Biochemist: The target is a bacterial DUF960 domain-containing protein: MFDDQKFLTRGVENEIPSWLINLMWHIVLTMEVEGKDCLQVFTLTKTPTGQHIIHEQEQPPYRYELDVPCDDAIDAKVFVIDDLTHSTMLLAEEY

The starting nanobody, numbered sequentially along its chain, is: QVQLQESGGGLVQPGGSLRLSCAASGSLYDLWIMGWYRQAPGKQREQVATITIGGSTKYADSVKGRFTISRDNAKNTVYLQMNSLKPEDTAVYYCNAFDPYDTENFGTSWGQGTQVTVSS

Computed backbone of the complex, before any changes:
């Protein structure tokens, strides 16, 4: 799962900085779980020092948080969805 | 393009120690996350330890208290000190790194691996 071709929406391309797109893919690709849910959820929040990132999935339950210093932090909710043939990163509002 | 070279693997007796090193080259930018993963025959690859550029670490439960990850940012090198080694630690150990501005493979790079064998 998440092993096939990867896509992102125009919304993600326009709203999310490239380093953060790459980081979210990296997190999904390297997460340590017994099984990956087809839906991966990222909650992105600005902080005074940079970017706060919450990564979660429902089944099995998994939660990971990371703080990254940066100048271009954003507030957004992002989904990464795998349908067994490809994966797509999209804004939650596009779902 | 980031390239990763692991070293320091080998054969060691149970209770022994090894120190793995992984040197990164070809990076134009800082490596934000570096880590060690391992794969035993017939098993899925698993995360062993990760370290961020700011020094925050995370360990698999199976290695806590025995393994220590560290990094030298000036050398772009990550280390894994493995103490109190057990036969179940036998695996190929892979270095992993994340460069947020590398467009290949979403900034994710893997080394080719180094064999660690714990056997009497």
């Amino acid at each position: 799962m998440f092993d096939d071709q990867k896509f992102l929406t125009r919304g993600v391309e326009n709203e999310i900085p490239s380093w953060l797109i790459n980081l979210m893919w990296h997190i999904v690709l390297t997460m340590e779980v017994e099984g990956k849910d087809c839906l991966q959820v990222f909650t992105l929040t600005k902080t005074p020092t940079g970017q706060h990132i919450i990564h979660e999935q429902e089944q099995p339950p998994y939660r990971y948080e990371l703080d990254v210093p940066c100048d271009d932090a954003i507030d957004a909710k992002v989904f990464v969805i795998d349908d067994l043939t490809h994966s797509t990163m999209l804004l939650a509002e596009e779902y | 393009q980031v390239q990763l070279q692991e070293s320091g693997g080998g054969l060691v007796q149970p209770g022994g120690s090894l120190r793995l090193s992984c040197a990164a080259s070809g990076s134009l930018y800082d490596l934000w996350i570096m880590g060690w993963y391992r794969q035993a025959p017939g098993k899925q690859r698993e995360q062993v330890a990760t370290i961020t550029i700011g020094g925050s670490t995370k360990y698999a439960d199976s290695v806590k208290g025995r393994f220590t990850i560290s990094r030298d940012n000036a050398k772009n090198t990550v280390y894994l000190q493995m103490n109190s080694l057990k036969p179940e630690d036998t695996a190929v150990y892979y270095c992993n790194a994340f460069d947020p501005y590398d467009t290949e493979n979403f900034g994710t790079s893997w080394g080719q691996g180094t064999q660690v064998t714990v056997s009497s």

Structural biologist: All structures and binding effects here are model predictions, not experimental findings.

Biochemist: Take N96S and P100V in the binder's CDR3. N96 grazes the target's H26 and T30, while P100 rests on target W19 and hydrogen-bonds through its backbone to N22. How does binding shift, if at all?

Structural biologist: It shifts sharply downward in the prediction, with no reliable pose. Proline's ring may shape the loop against this target helix, though either swap could be responsible.

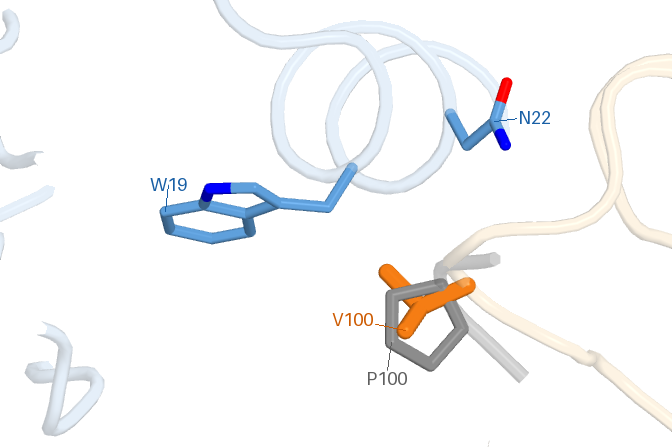
P100V beside target W19 and N22, with the old side chain gray, the new one orange and target residues blue. These views use one predicted model apiece and draw its polar contacts as dashes; a bond that most other predictions lack is treated as absent in the text.

Biochemist: For N96Q with P100L, at those same contacts, which way does binding move?

Structural biologist: Downward: predicted binding deteriorates greatly, and the placement is uncertain. Leucine is hydrophobic but probably cannot restrain the backbone as proline does.

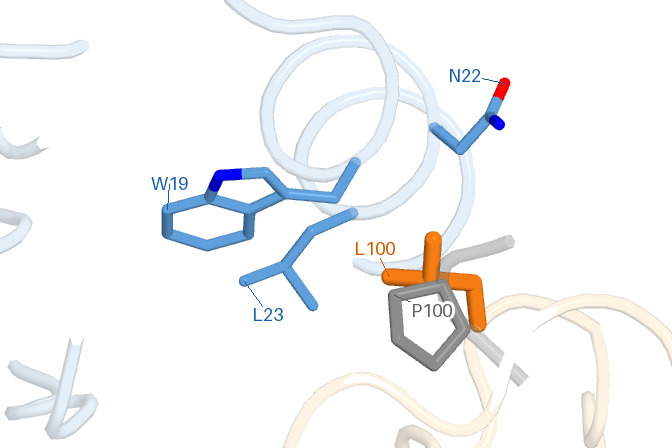
P100L with target W19, N22 and L23.

Biochemist: Binder K58, in CDR2, lies against the target's Y64, and F106, in CDR3, against its K6, N22 and W25. With K58S and F106G, should we expect improvement?

Structural biologist: No, expect a steep decline and no dependable pose. Both swaps remove contact surface, and glycine may also loosen the loop.

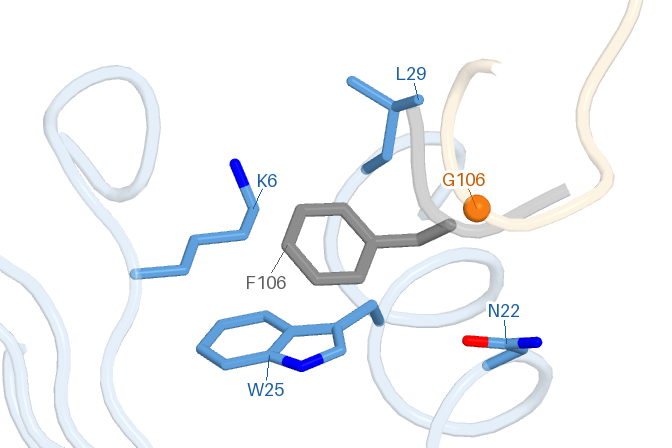
F106G with target K6, N22, W25 and L29.

Biochemist: Another mutant pairs F106N with A97P, where the binder's alanine just brushes target H26. Does binding shift?

Structural biologist: It is predicted to drop a long way, without a settled pose. Proline could distort the base of CDR3, or polar asparagine could suit the target's W25 poorly.

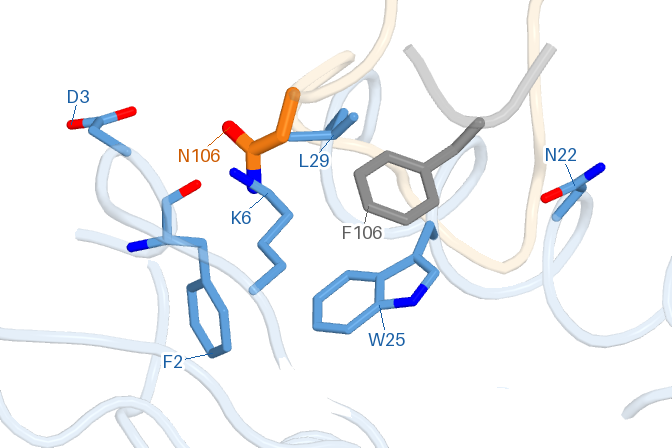
F106N overlaid on the earlier design's pose, with target F2, D3, K6, N22, W25 and L29.

Biochemist: Neither T103 nor N105 in CDR3 keeps steady contact with the target. What direction does T103D with N105D take?

Structural biologist: Upward: predicted binding improves, and this mutant becomes the running best. D103 lightly touches target N22, while D105 has no lasting partner. A carboxylate can accept a hydrogen bond from asparagine, but so faint a contact hardly explains the gain.

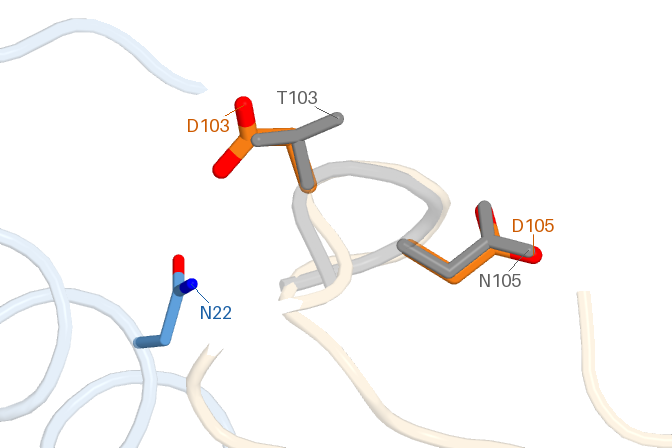
T103D and N105D with target N22.

Biochemist: Keeping both aspartates, suppose we introduce K58T and F106P, replacing the residues on target Y64 and on K6, N22 and W25. Should the binder improve?

Structural biologist: No, expect a large decline, with no trustworthy pose. Proline may force an awkward bend in CDR3, and threonine lacks lysine's reach toward the target strand.

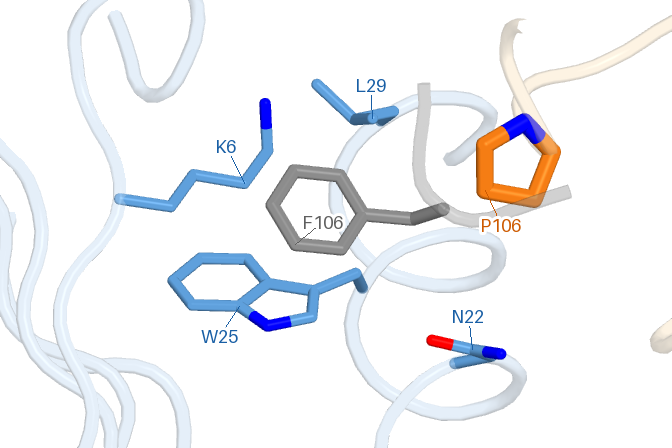
F106P with target K6, N22, W25 and L29.

Biochemist: In the running best, D102 and D103 both skim the target's N22. How does binding shift with D102T and D103P?

Structural biologist: It doesn't shift appreciably in the model, so the running best stays. T102 still skims N22 and P103 loses steady contact. Neither charge seems essential here.

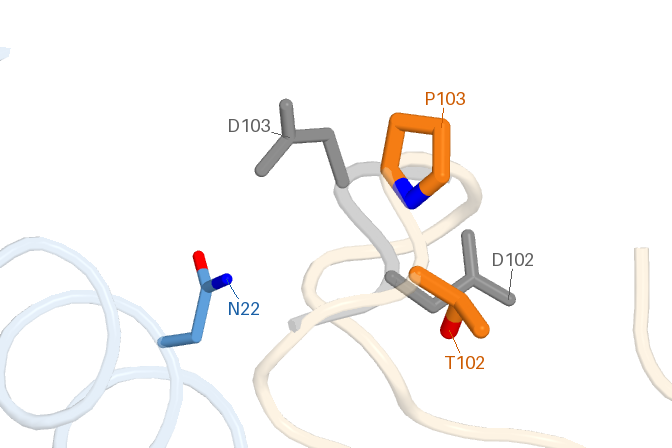
D102T and D103P with target N22.

Biochemist: What about N96T and P100T, changing the light touch on target H26 and T30 and the contacts with W19 and N22? Up or down?

Structural biologist: Far down, by prediction, with no convincing pose. Threonine, too, may fail to hold proline's turn, though position 96 has again changed alongside it.

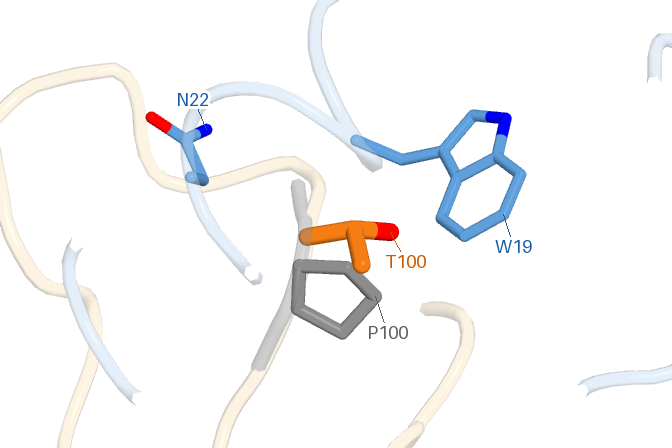
P100T with target W19 and N22.

Biochemist: D105N restores the binder's original residue at a position without steady contact, and F106G removes the ring beside target W25. Should we expect a gain?

Structural biologist: No, expect a heavy loss and an unresolved pose. The starting design accommodates N105, so glycine, with its flexibility and missing side chain, is the likelier cause.

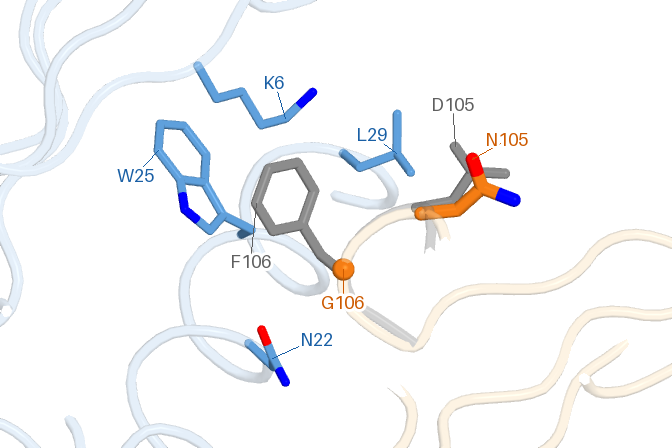
F106G and D105N with target K6, N22, W25 and L29.

Biochemist: I33, in CDR1, grazes target L23 and H26. Does binding shift if I33V accompanies P100T, at the W19 and N22 contact?

Structural biologist: The prediction falls sharply, and no pose is reliable. N96 is intact and I33V trims just one carbon, which strengthens the suspicion that the proline matters.

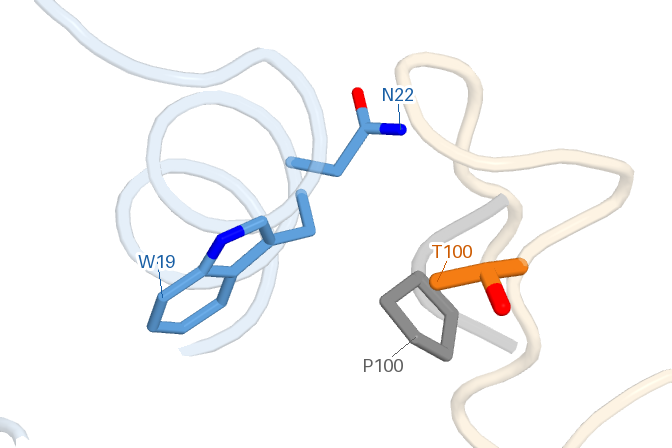
P100T overlaid on the earlier design's pose, with target W19 and N22.

Biochemist: F98, in CDR3, sits against the target's N22, L23 and H26, and F106 against K6, N22 and W25. Which direction for F98H with F106Y?

Structural biologist: Downward: computed binding deteriorates badly, leaving the pose uncertain. Both swaps keep a ring but add polarity, which may be unwelcome against the target's L23 and W25.

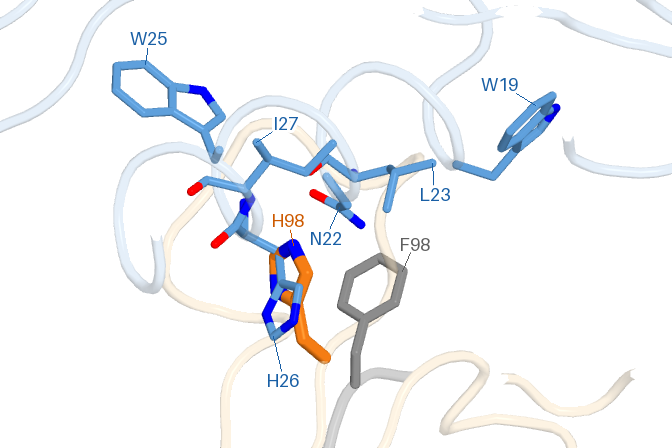
F98H overlaid on the earlier design's pose, with target W19, N22, L23, W25, H26 and I27.

Biochemist: If we introduce F98I at that same patch, plus Y101W where the binder's tyrosine leans on target W19, should it improve?

Structural biologist: No, expect a major decline, without a credible pose. Branched isoleucine may not replace a flat ring against the helix, or the larger tryptophan may crowd W19.

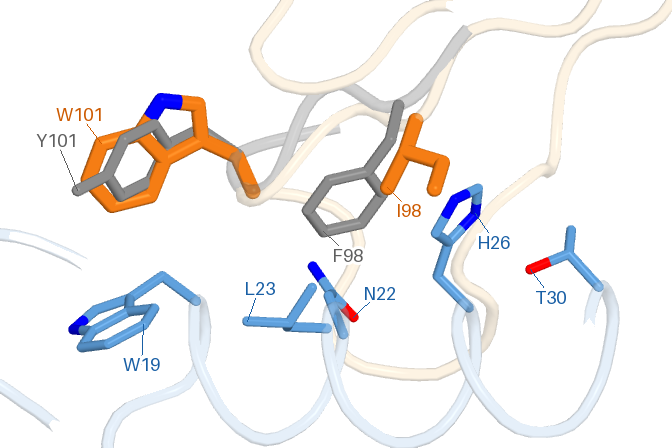
F98I and Y101W overlaid on the earlier design's pose, with target W19, N22, L23, H26 and T30.

Biochemist: And F98S with D103E, changing the ring on target N22, L23 and H26 and the aspartate near N22? Any shift?

Structural biologist: A large downward one is predicted, again with no firm pose. Position 103 has already tolerated proline, so the lost phenylalanine surface is the more plausible cause.

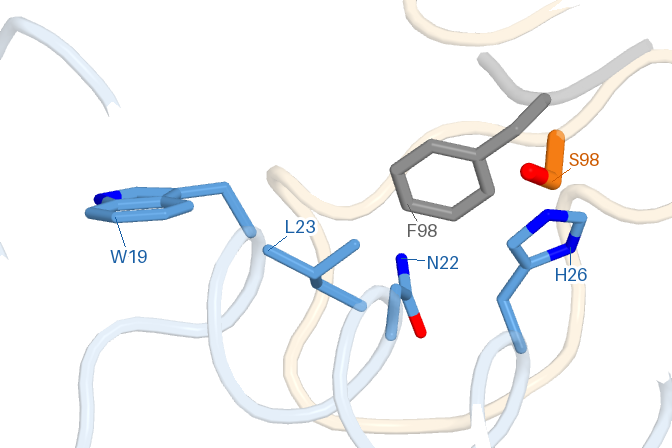
F98S overlaid on the earlier design's pose, with target W19, N22, L23 and H26.

Biochemist: Binder Y101 contacts target W19, and T108, also in CDR3, hydrogen-bonds to target H26. Which way does Y101F with T108I go?

Structural biologist: No directional change is predicted, and the running best stands. F101 still meets W19, while I108 trades the hydrogen bond for packing against H26 and L29. Binder I33 gains contact with target H26, and F106 with target L8 and I21. Meanwhile, binder W32 leaves target W19, Y37 leaves target T30, and E46 moves away from the target's like-charged E32. Gains and losses apparently cancel.

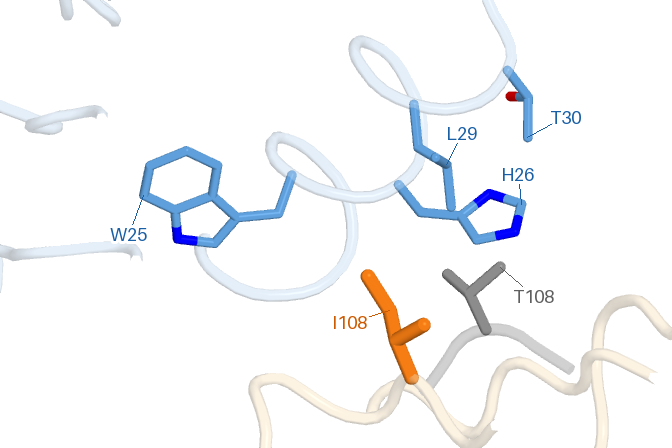
T108I with target W25, H26, L29 and T30.

Biochemist: Binder N96 and A97 both brush target H26, and N96 also T30. Would N96F with A97G improve things?

Structural biologist: No, expect a decline. F96 does settle against H26, but G97 loses steady contact. Glycine may slacken the base of CDR3, or the new ring may fit at some cost.

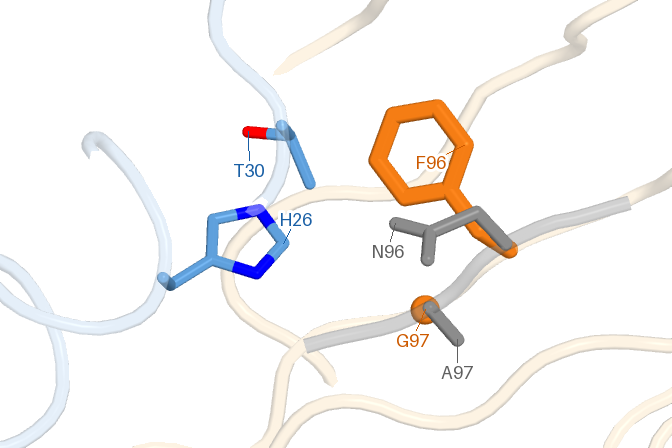
N96F and A97G with target H26 and T30.

Biochemist: T52, in CDR2, has no steady target contact, while F106 lies on the target's K6, N22 and W25. How does binding shift with T52V and F106A?

Structural biologist: It shifts strongly upward in the prediction, making this the running best. V52 lightly touches the target strand at L66, D67 and V68, and A106 keeps only W25. In the binder, Q47 gains a hydrogen bond through its backbone to target E32, and K58 gains one to the backbone of target E65.

Valine plausibly suits the strand's hydrophobic residues. Alanine may let the binder reseat, offering a small nonpolar contact without glycine's floppiness or proline's constraint. So the ring at 106 is dispensable in this combination, though neither swap can take the credit alone.

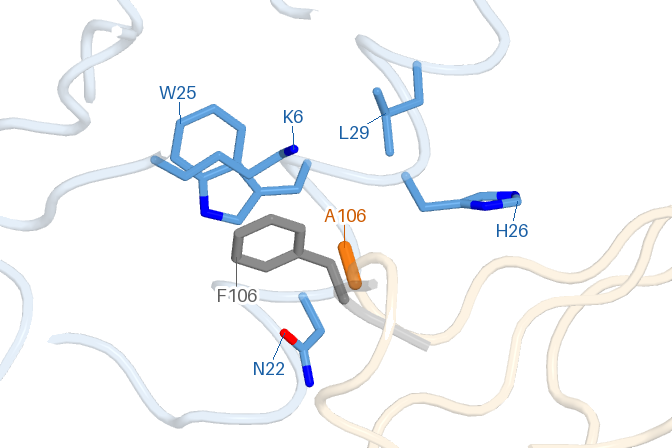
F106A with target K6, N22, W25, H26 and L29.

Biochemist: Which design is best overall?

Structural biologist: The one carrying T52V, T103D, N105D and F106A. It is predicted to bind far better than the start, with moderate confidence in its interface: QVQLQESGGGLVQPGGSLRLSCAASGSLYDLWIMGWYRQAPGKQREQVATIVIGGSTKYADSVKGRFTISRDNAKNTVYLQMNSLKPEDTAVYYCNAFDPYDDEDAGTSWGQGTQVTVSS

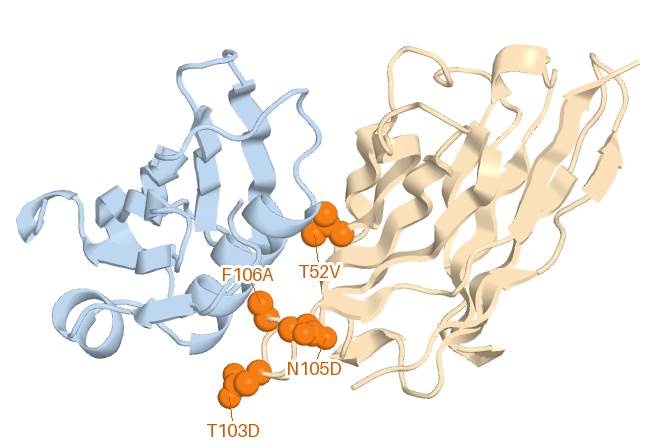
The final complex, with the target pale blue, the binder pale orange and side chains that differ from the start as orange spheres.

Biochemist: So what does this target want from a binder?

Structural biologist: The predictions favor nonpolar cover for its helix, edged with hydrogen bonds. That means binder F98 against target N22, L23 and H26, with P100 and the aromatics W32 and Y101 on target W19, and Y37 on target T30. The P100 backbone and D103 hydrogen-bond to target N22, and T108 to H26. Beyond the helix, binder K58 bonds to the target's E65, Q47 to E32 and Q44 to V33.

They also favor alanine at 106 together with valine at 52. Positions 102 and 103 allow some variety, as does the pairing of F101 with I108. Avoid replacing F98 or P100, putting glycine or proline at 97, or using glycine, proline or a polar side chain at 106, remembering that each warning comes from paired swaps.